# Editing a minibinder against an HTH arsR-type domain-containing protein

The target is an HTH arsR-type domain-containing protein from Verrucomicrobiales.

Target sequence: MPADTVYAALGEPTRRRILQILSDGQPRTAGVLAGMVSKRLDATLKHLVGLRKAALVITADNTVDGRRQLYLLNPVIPVKPSAAGGRELDFGYCLMRC

Starting binder sequence: SLLERSARGFLAFLKQLLGGDIEVSPEFKKHYEEFKRRIRRGIRRSKDKEEVRRLKELLKEIIRYYNRYMRRKERRRRAASQ

Computed backbone of the complex, before any changes:
Amino acid sequence: MPADTVYAALGEPTRRRILQILSDGQPRTAGVLAGMVSKRLDATLKHLVGLRKAALVITADNTVDGRRQLYLLNPVIPVKPSAAGGRELDFGYCLMRC
Amino acid sequence: SLLERSARGFLAFLKQLLGGDIEVSPEFKKHYEEFKRRIRRGIRRSKDKEEVRRLKELLKEIIRYYNRYMRRKERRRRAASQ
Repeated sequence: MPADTVYAALGEPTRRRILQILSDGQPRTAGVLAGMVSKRLDATLKHLVGLRKAALVITADNTVDGRRQLYLLNPVIPVKPSAAGGRELDFGYCLMRC
Repeated sequence: SLLERSARGFLAFLKQLLGGDIEVSPEFKKHYEEFKRRIRRGIRRSKDKEEVRRLKELLKEIIRYYNRYMRRKERRRRAASQ
């Protein structure tokens, strides 16, 4: 993953919140994510485009509704339990606690 | 400009580092030095007086926050060793 694009994403609060939400491994639609981060759908989709371009988020098939893509954390990103009871995402050159 | 947007993103990342939820590897210093060089180059080559002014201000803030983070990290490392 390019370091500059990861730094920029982690500096943006909404993108960071999306990554924190997706760190539990549960796929979600853009609509659900928009509600969880309290943003409009169009703004959330733009963040998801940025996260996909940074290879931090991928899409998966939605077997319930094929028109609404499911988003999940890219599985190449290691996730481990944190001592504080949450999760840690390992981007290689930085770690983020959730 | 694209460089200006990138500089703002990097500054936002540095501010987030001070929040304590993110740790960086030793490679981060290399990335920081490279980024400073890119901003300085942009300042030298820009013909837009307002862009130059904004880039200079962003560079000053980037250096200030990086140094603040590194000083805090060093203090925490020394405290943990004692």

All structures and effects on binding described here are inferred by computation, and none has been measured.

## Contacts with the target's charged residues and G11

The first mutant, Q16Y+G20Y, ranks lower than the parent sequence, which for now is the starting binder. Q16, in the binder's first helix, lies against target R16 and hydrogen-bonds to it, while the backbone of loop residue G20 hydrogen-bonds to target R97. With both tyrosines present, the model cannot place the binder with confidence. The rings may crowd the site, or the loop may resist the new residue, but the two edits cannot be judged separately.

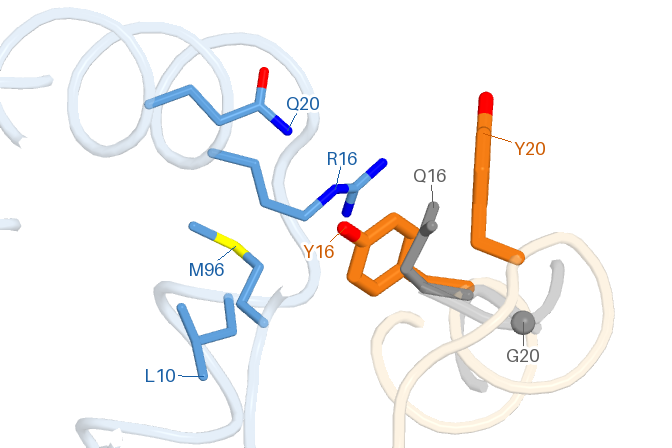
Q16Y+G20Y near target L10, R16, Q20 and M96, with old side chains in gray, new ones in orange and target residues in blue. Throughout, dashed lines are the polar contacts of just the one model drawn; some don't hold up in repeat predictions, and the text doesn't count them.

With R38Y, predicted binding is weaker. In the parent sequence, R38 reaches from the second helix to form a salt bridge with target D4. Tyrosine has no positive charge to offer that carboxylate, and the mutant has no reliable docking position, which suggests that the charge pair helps hold the helix in place.

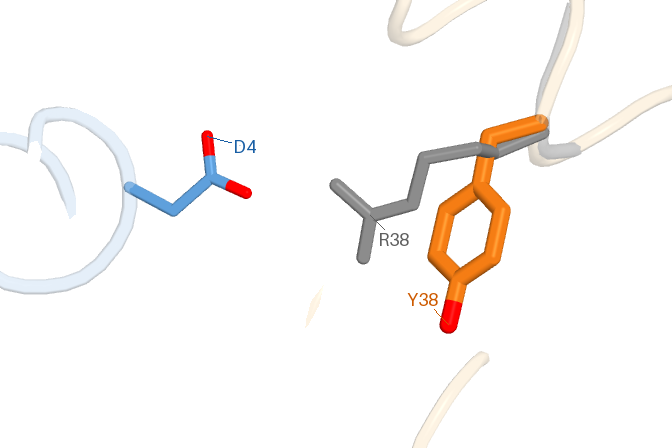
R38Y beside target D4, with the mutant laid onto the pose of the parent sequence.

A12Q ranks about level with the parent sequence and is not kept. Both alanine and glutamine at this first-helix position rest against target G11. Glycine has no side chain, so a methyl group may already cover the available surface, and the longer amide finds no new partner.

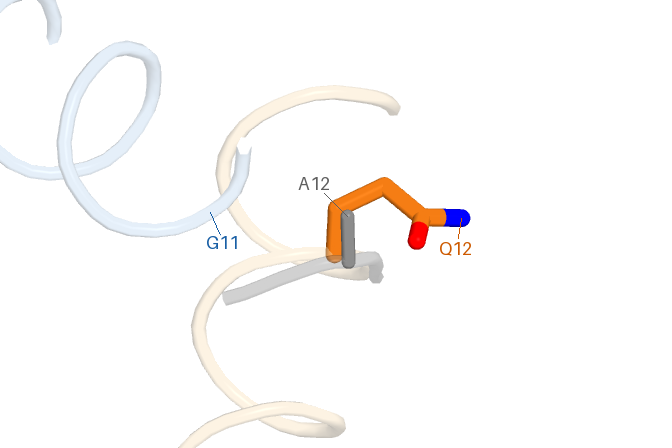
Binder edit A12Q next to target G11.

## Around target Y7 and the paired strands

The mutant F13L+E23D is less likely to bind, by the model. Binder F13, in the first helix, sits against target Y7 and L10. E23, in the binder's strand, pairs its backbone with target L95 and forms a salt bridge with target R97. After the edits, the arrangement of the complex is uncertain. Each preserves hydrophobicity or charge while shortening the side chain's reach, so either could be responsible.

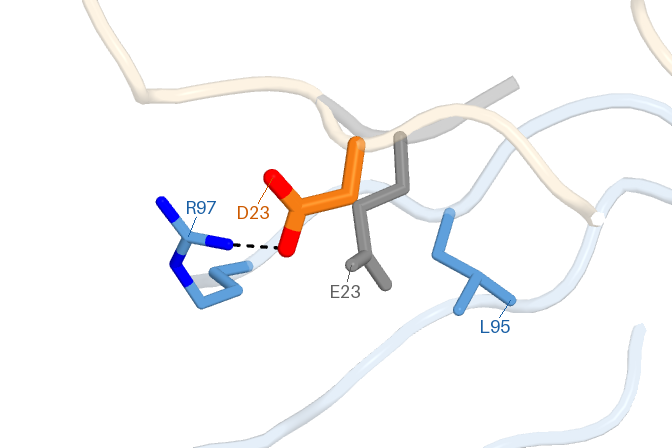
The E23D edit with target L95 and R97.

F28N ranks lower. F28, in the binder's second helix, lays its ring against target Y7, and the asparagine mutant yields no dependable complex. A small polar amide is probably a poor substitute for that broad nonpolar face.

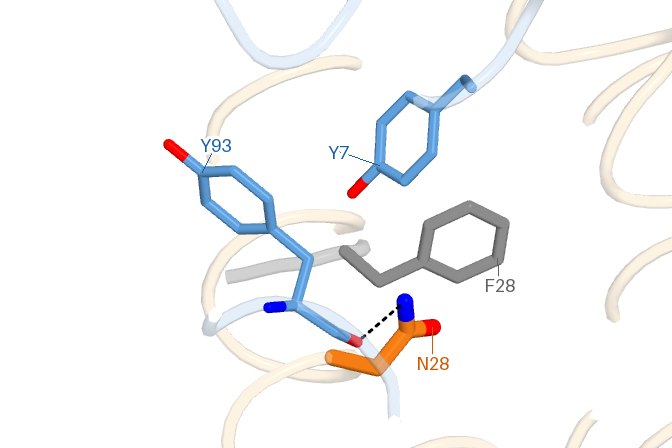
Binder edit F28N near target Y7 and Y93.

At the same position, F28Y gives weaker predicted binding. The ring that meets target Y7 is retained, yet the model is again unsure where the binder sits. Tyrosine differs from phenylalanine only by a hydroxyl, so the site may lack either room or a hydrogen-bond partner for it.

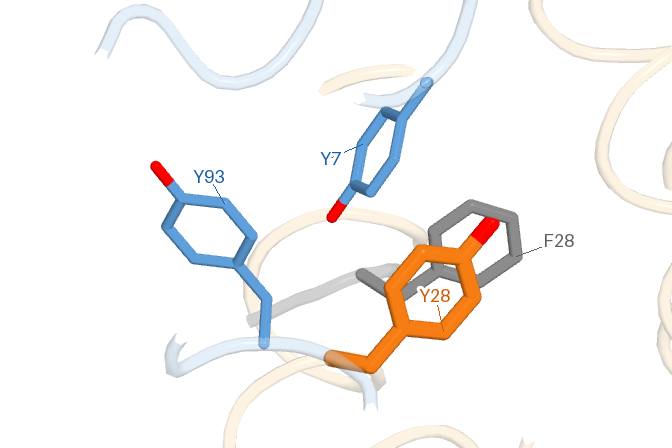
Binder edit F28Y near target Y7 and Y93.

S25L ranks far higher and becomes the parent sequence. S25, in the loop after the binder's strand, touches target Y93 and hydrogen-bonds to its backbone through both its own backbone and its hydroxyl. Leucine gives up the hydroxyl bond, keeps the backbone pairing, and spreads across target Y93, C94 and L95. Elsewhere, binder D21 gains a salt bridge to target R16 and a hydrogen bond to target Q20. Covering more of the target strand with a nonpolar side chain appears to be worth more than the lost bond, and may seat the whole segment better.

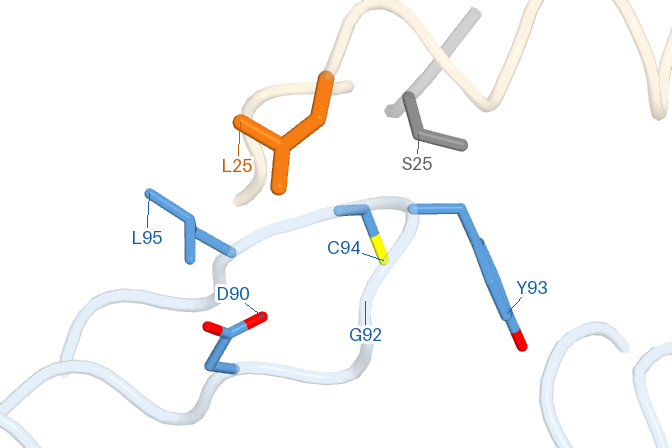
Binder edit S25L among target D90, G92, Y93, C94 and L95.

F28Y, now made alongside L25, leaves the binder far less likely to bind, by the model. In this parent sequence F28 touches both Y7 and Y93 of the target, and adding the hydroxyl again prevents a confident placement. The gain at position 25 evidently does not make position 28 more tolerant.

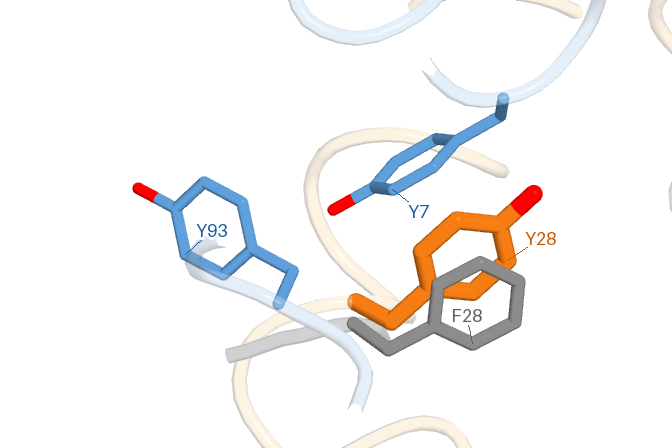
F28Y in the L25 binder, with target Y7 and Y93.

## The target's first helix and the hydrophobic core

Predicted binding is weaker for R38E. The salt bridge with target D4 disappears, the glutamate makes no lasting contact with the target, and binder A12 loses touch with target G11. Like charges probably repel here. Since both a neutral and an acidic replacement rank lower, the site seems to favor a positive charge.

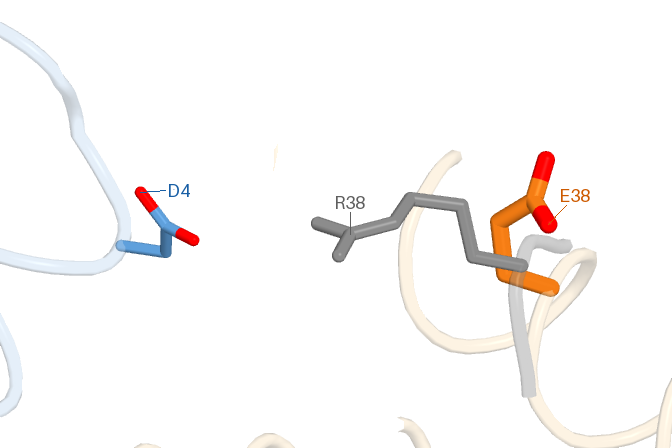
Binder edit R38E opposite target D4.

A12F+V24A ranks far lower. In the parent sequence, A12 lies against target G11, while strand residue V24 only grazes target Y93 and C94. The model finds no convincing way to dock the mutant. A rigid ring at position 12 could hold the helices apart, and alanine favors a strand less than valine does. Both explanations are plausible, and this mutant does not distinguish them.

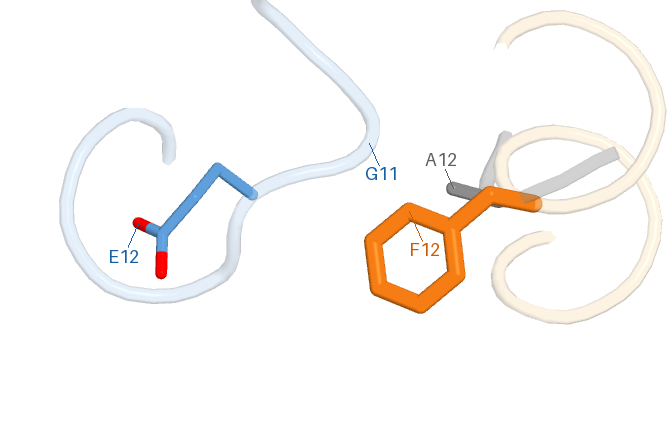
The A12F edit beside target G11 and E12.

I22G makes predicted binding much weaker. From the binder's strand, I22 contacts target R16, C94 and M96, and without its side chain the binder has no well-defined position. Glycine both removes nonpolar bulk and loosens the backbone, so it probably leaves a cavity while making the strand harder to hold in shape.

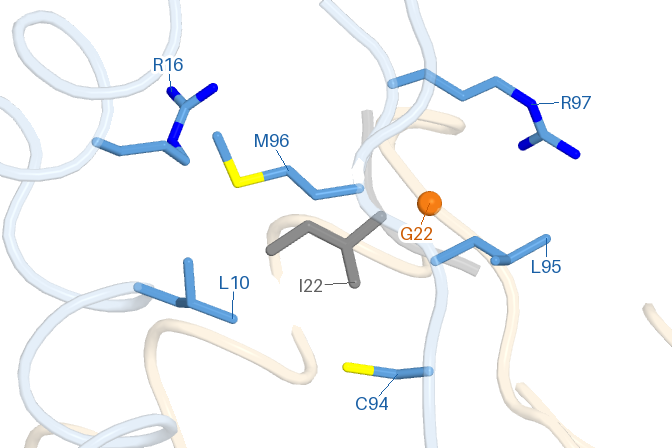
Binder edit I22G with target L10, R16 and C94 through R97.

By the model, the F13M mutant is far less likely to bind. Methionine touches the same target residues as phenylalanine: Y7, L10 and C94. However, binder F28 loses its contact with target Y7, and a salt bridge gained between binder E23 and target R97 does not compensate. The flat, rigid ring may organize the surrounding core in a way that a flexible chain cannot.

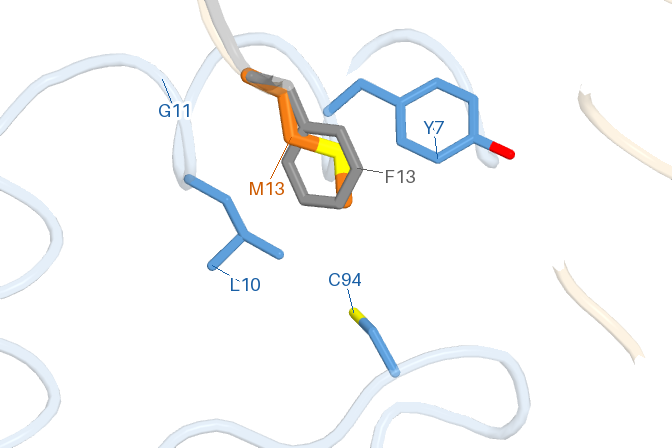
Binder edit F13M among target Y7, L10, G11 and C94.

F13Y ranks far below the parent sequence. Tyrosine still meets target Y7, L10 and C94, so the contacts do not explain the drop. One possibility is the cost of burying a hydroxyl in a snug, largely nonpolar site. As with methionine, having the same neighbors does not guarantee an equally good fit.

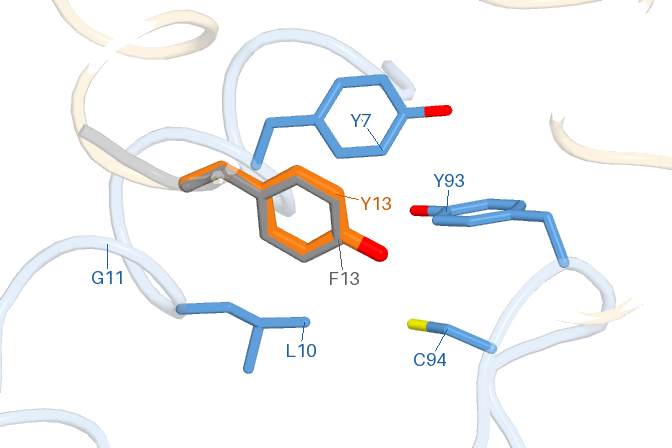
Binder edit F13Y among target Y7, L10, G11, Y93 and C94.

## The loop before the strand and the binder's helical faces

With G20P, predicted binding is stronger, and the edit joins S25L in the parent sequence. Proline preserves this loop position's backbone hydrogen bond to target R97. Binder S6 comes into contact with target D4, while binder D21 loses its hydrogen bond to target Q20. Because proline adds no contact of its own, the benefit may come from restricting the loop to a shape that suits the complex.

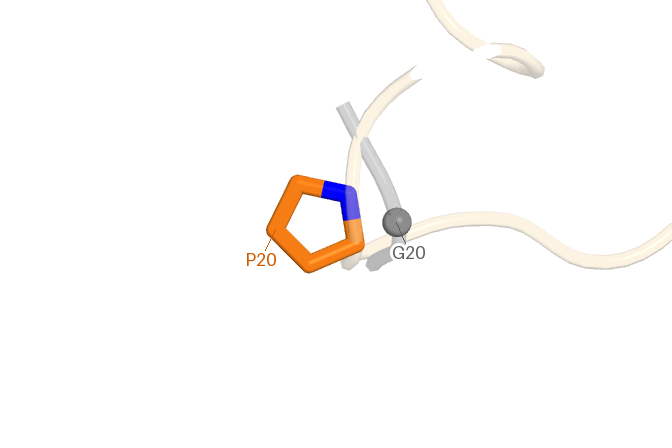
Binder edit G20P, with no target residue near enough to be drawn.

G9V ranks lower. G9, in the binder's first helix, only brushes target Y7 and A8, whereas valine presses against both. At the same time, target D4 loses its contact with binder S6 and its salt bridge with binder R38. The branched side chain may act as a wedge, making local contact while displacing its neighbors.

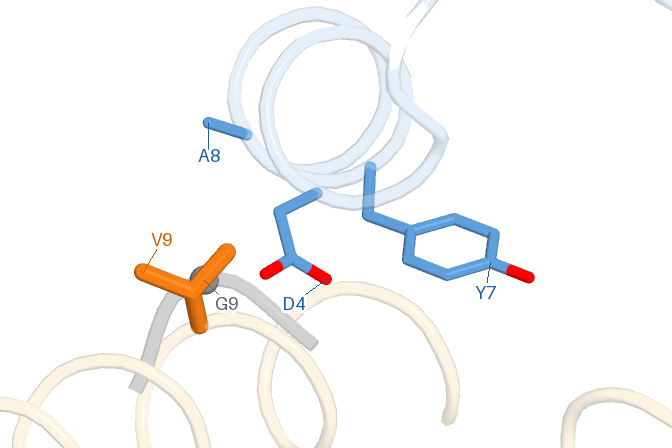
Binder edit G9V facing target D4, Y7 and A8.

G9M also weakens predicted binding. Methionine settles against target A8, but binder S6 no longer touches or hydrogen-bonds to target D4. A branched and a flexible side chain both disturb the contacts around that aspartate, which suggests that glycine's small size lets the helices approach closely.

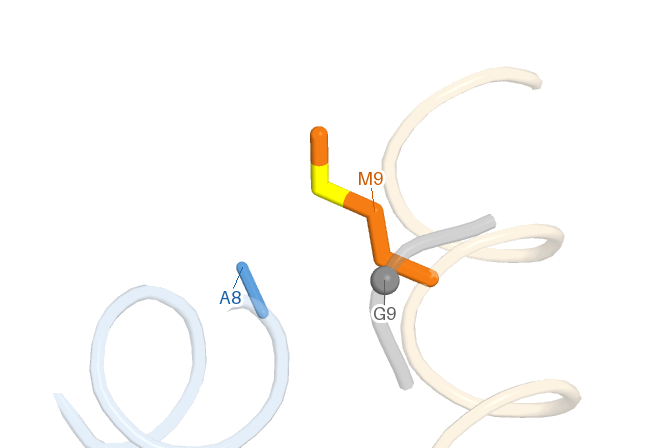
Binder edit G9M beside target A8.

F28N, made in the parent sequence carrying P20 and L25, ranks far lower. The edit removes the ring that touches target Y7 and Y93, and the model cannot settle on a bound arrangement. Asparagine and tyrosine have now each lost in two backgrounds, pointing to a need for both the shape and the nonpolar character of phenylalanine.

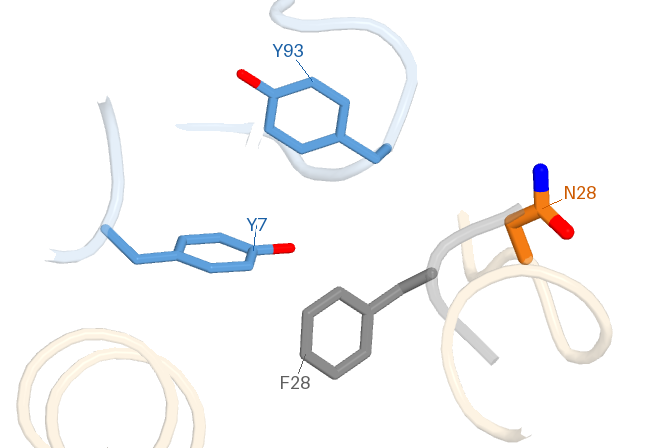
F28N in the binder carrying P20 and L25, with target Y7 and Y93.

The D21E mutant is more likely to bind, by the model, and is carried forward. In the parent sequence, loop residue D21 pairs its backbone with target R97 but no longer shows the salt bridge to target R16 that appeared with S25L. Glutamate keeps the backbone bond and makes that bridge. The charge is unchanged, so the extra methylene probably supplies the reach needed to meet the arginine.

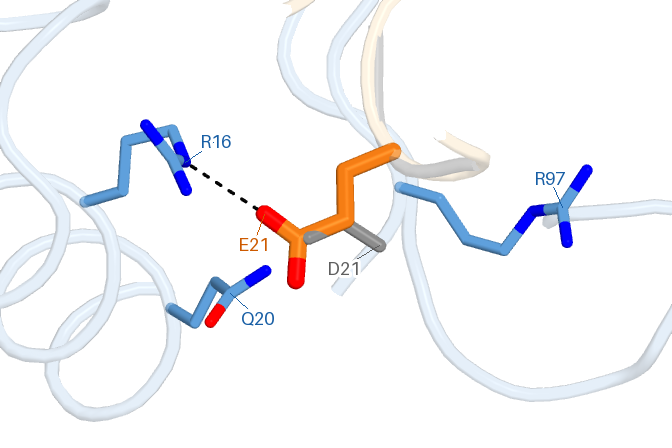
Binder edit D21E with target R16, Q20 and R97.

E34D+F35M ranks higher, and both edits are kept. In the second helix of the parent sequence, E34 touches target M1, and F35 touches target M1 and Y7. Afterward, D34 has no persistent target contact and M35 only skims target D4. Elsewhere, binder H31 now lies against target Y7 and hydrogen-bonds to it, and binder L25 regains contact with target C94, although binder F28 loses target Y93. Trimming these side chains may let the neighboring residues fit better, but neither edit can be credited alone.

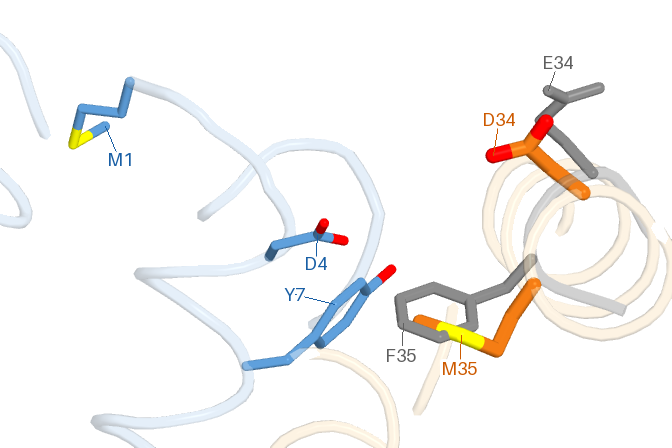
Binder edits E34D+F35M near target M1, D4 and Y7.

## The interface as a whole

The best design carries G20P+D21E+S25L+E34D+F35M. It ranks far higher than the starting binder, and its interface is predicted with confidence.

Final binder sequence: SLLERSARGFLAFLKQLLGPEIEVLPEFKKHYEDMKRRIRRGIRRSKDKEEVRRLKELLKEIIRYYNRYMRRKERRRRAASQ

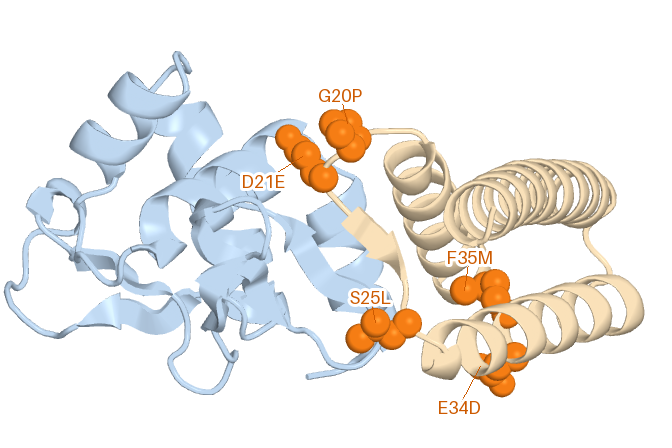
The whole final complex, with the target in pale blue, the binder in pale orange and side chains that differ from the start as orange spheres.

The predictions favor a binder that pairs with the target's strand and fills the nonpolar surface beside it. The backbones of binder residues 21, 23 and 25 hydrogen-bond to target R97, L95 and Y93, respectively. Along this stretch, the model prefers substantial hydrophobic side chains: isoleucine at 22 against target C94 and M96, and leucine at 25 across target Y93 to L95. Phenylalanine is the preferred residue among those tried at binder positions 13 and 28, which surround target Y7 together with binder F10 and H31.

Around this core, the predictions favor complementary charges with enough reach, namely glutamate at binder position 21 for target R16 and arginine at 38 for target D4. Binder Q16 and S6 add hydrogen bonds to those same partners. Proline suits loop position 20, glycine suits the close approach at 9, and alanine or glutamine serves at 12. Aspartate at 34 and methionine at 35 are favored as a pair.

By the model, the edits to avoid are adding a hydroxyl to binder F13 or F28, removing either ring, stripping the side chain from I22, taking the positive charge from position 38, and adding bulk at position 9, where new local contact comes with losses around target D4.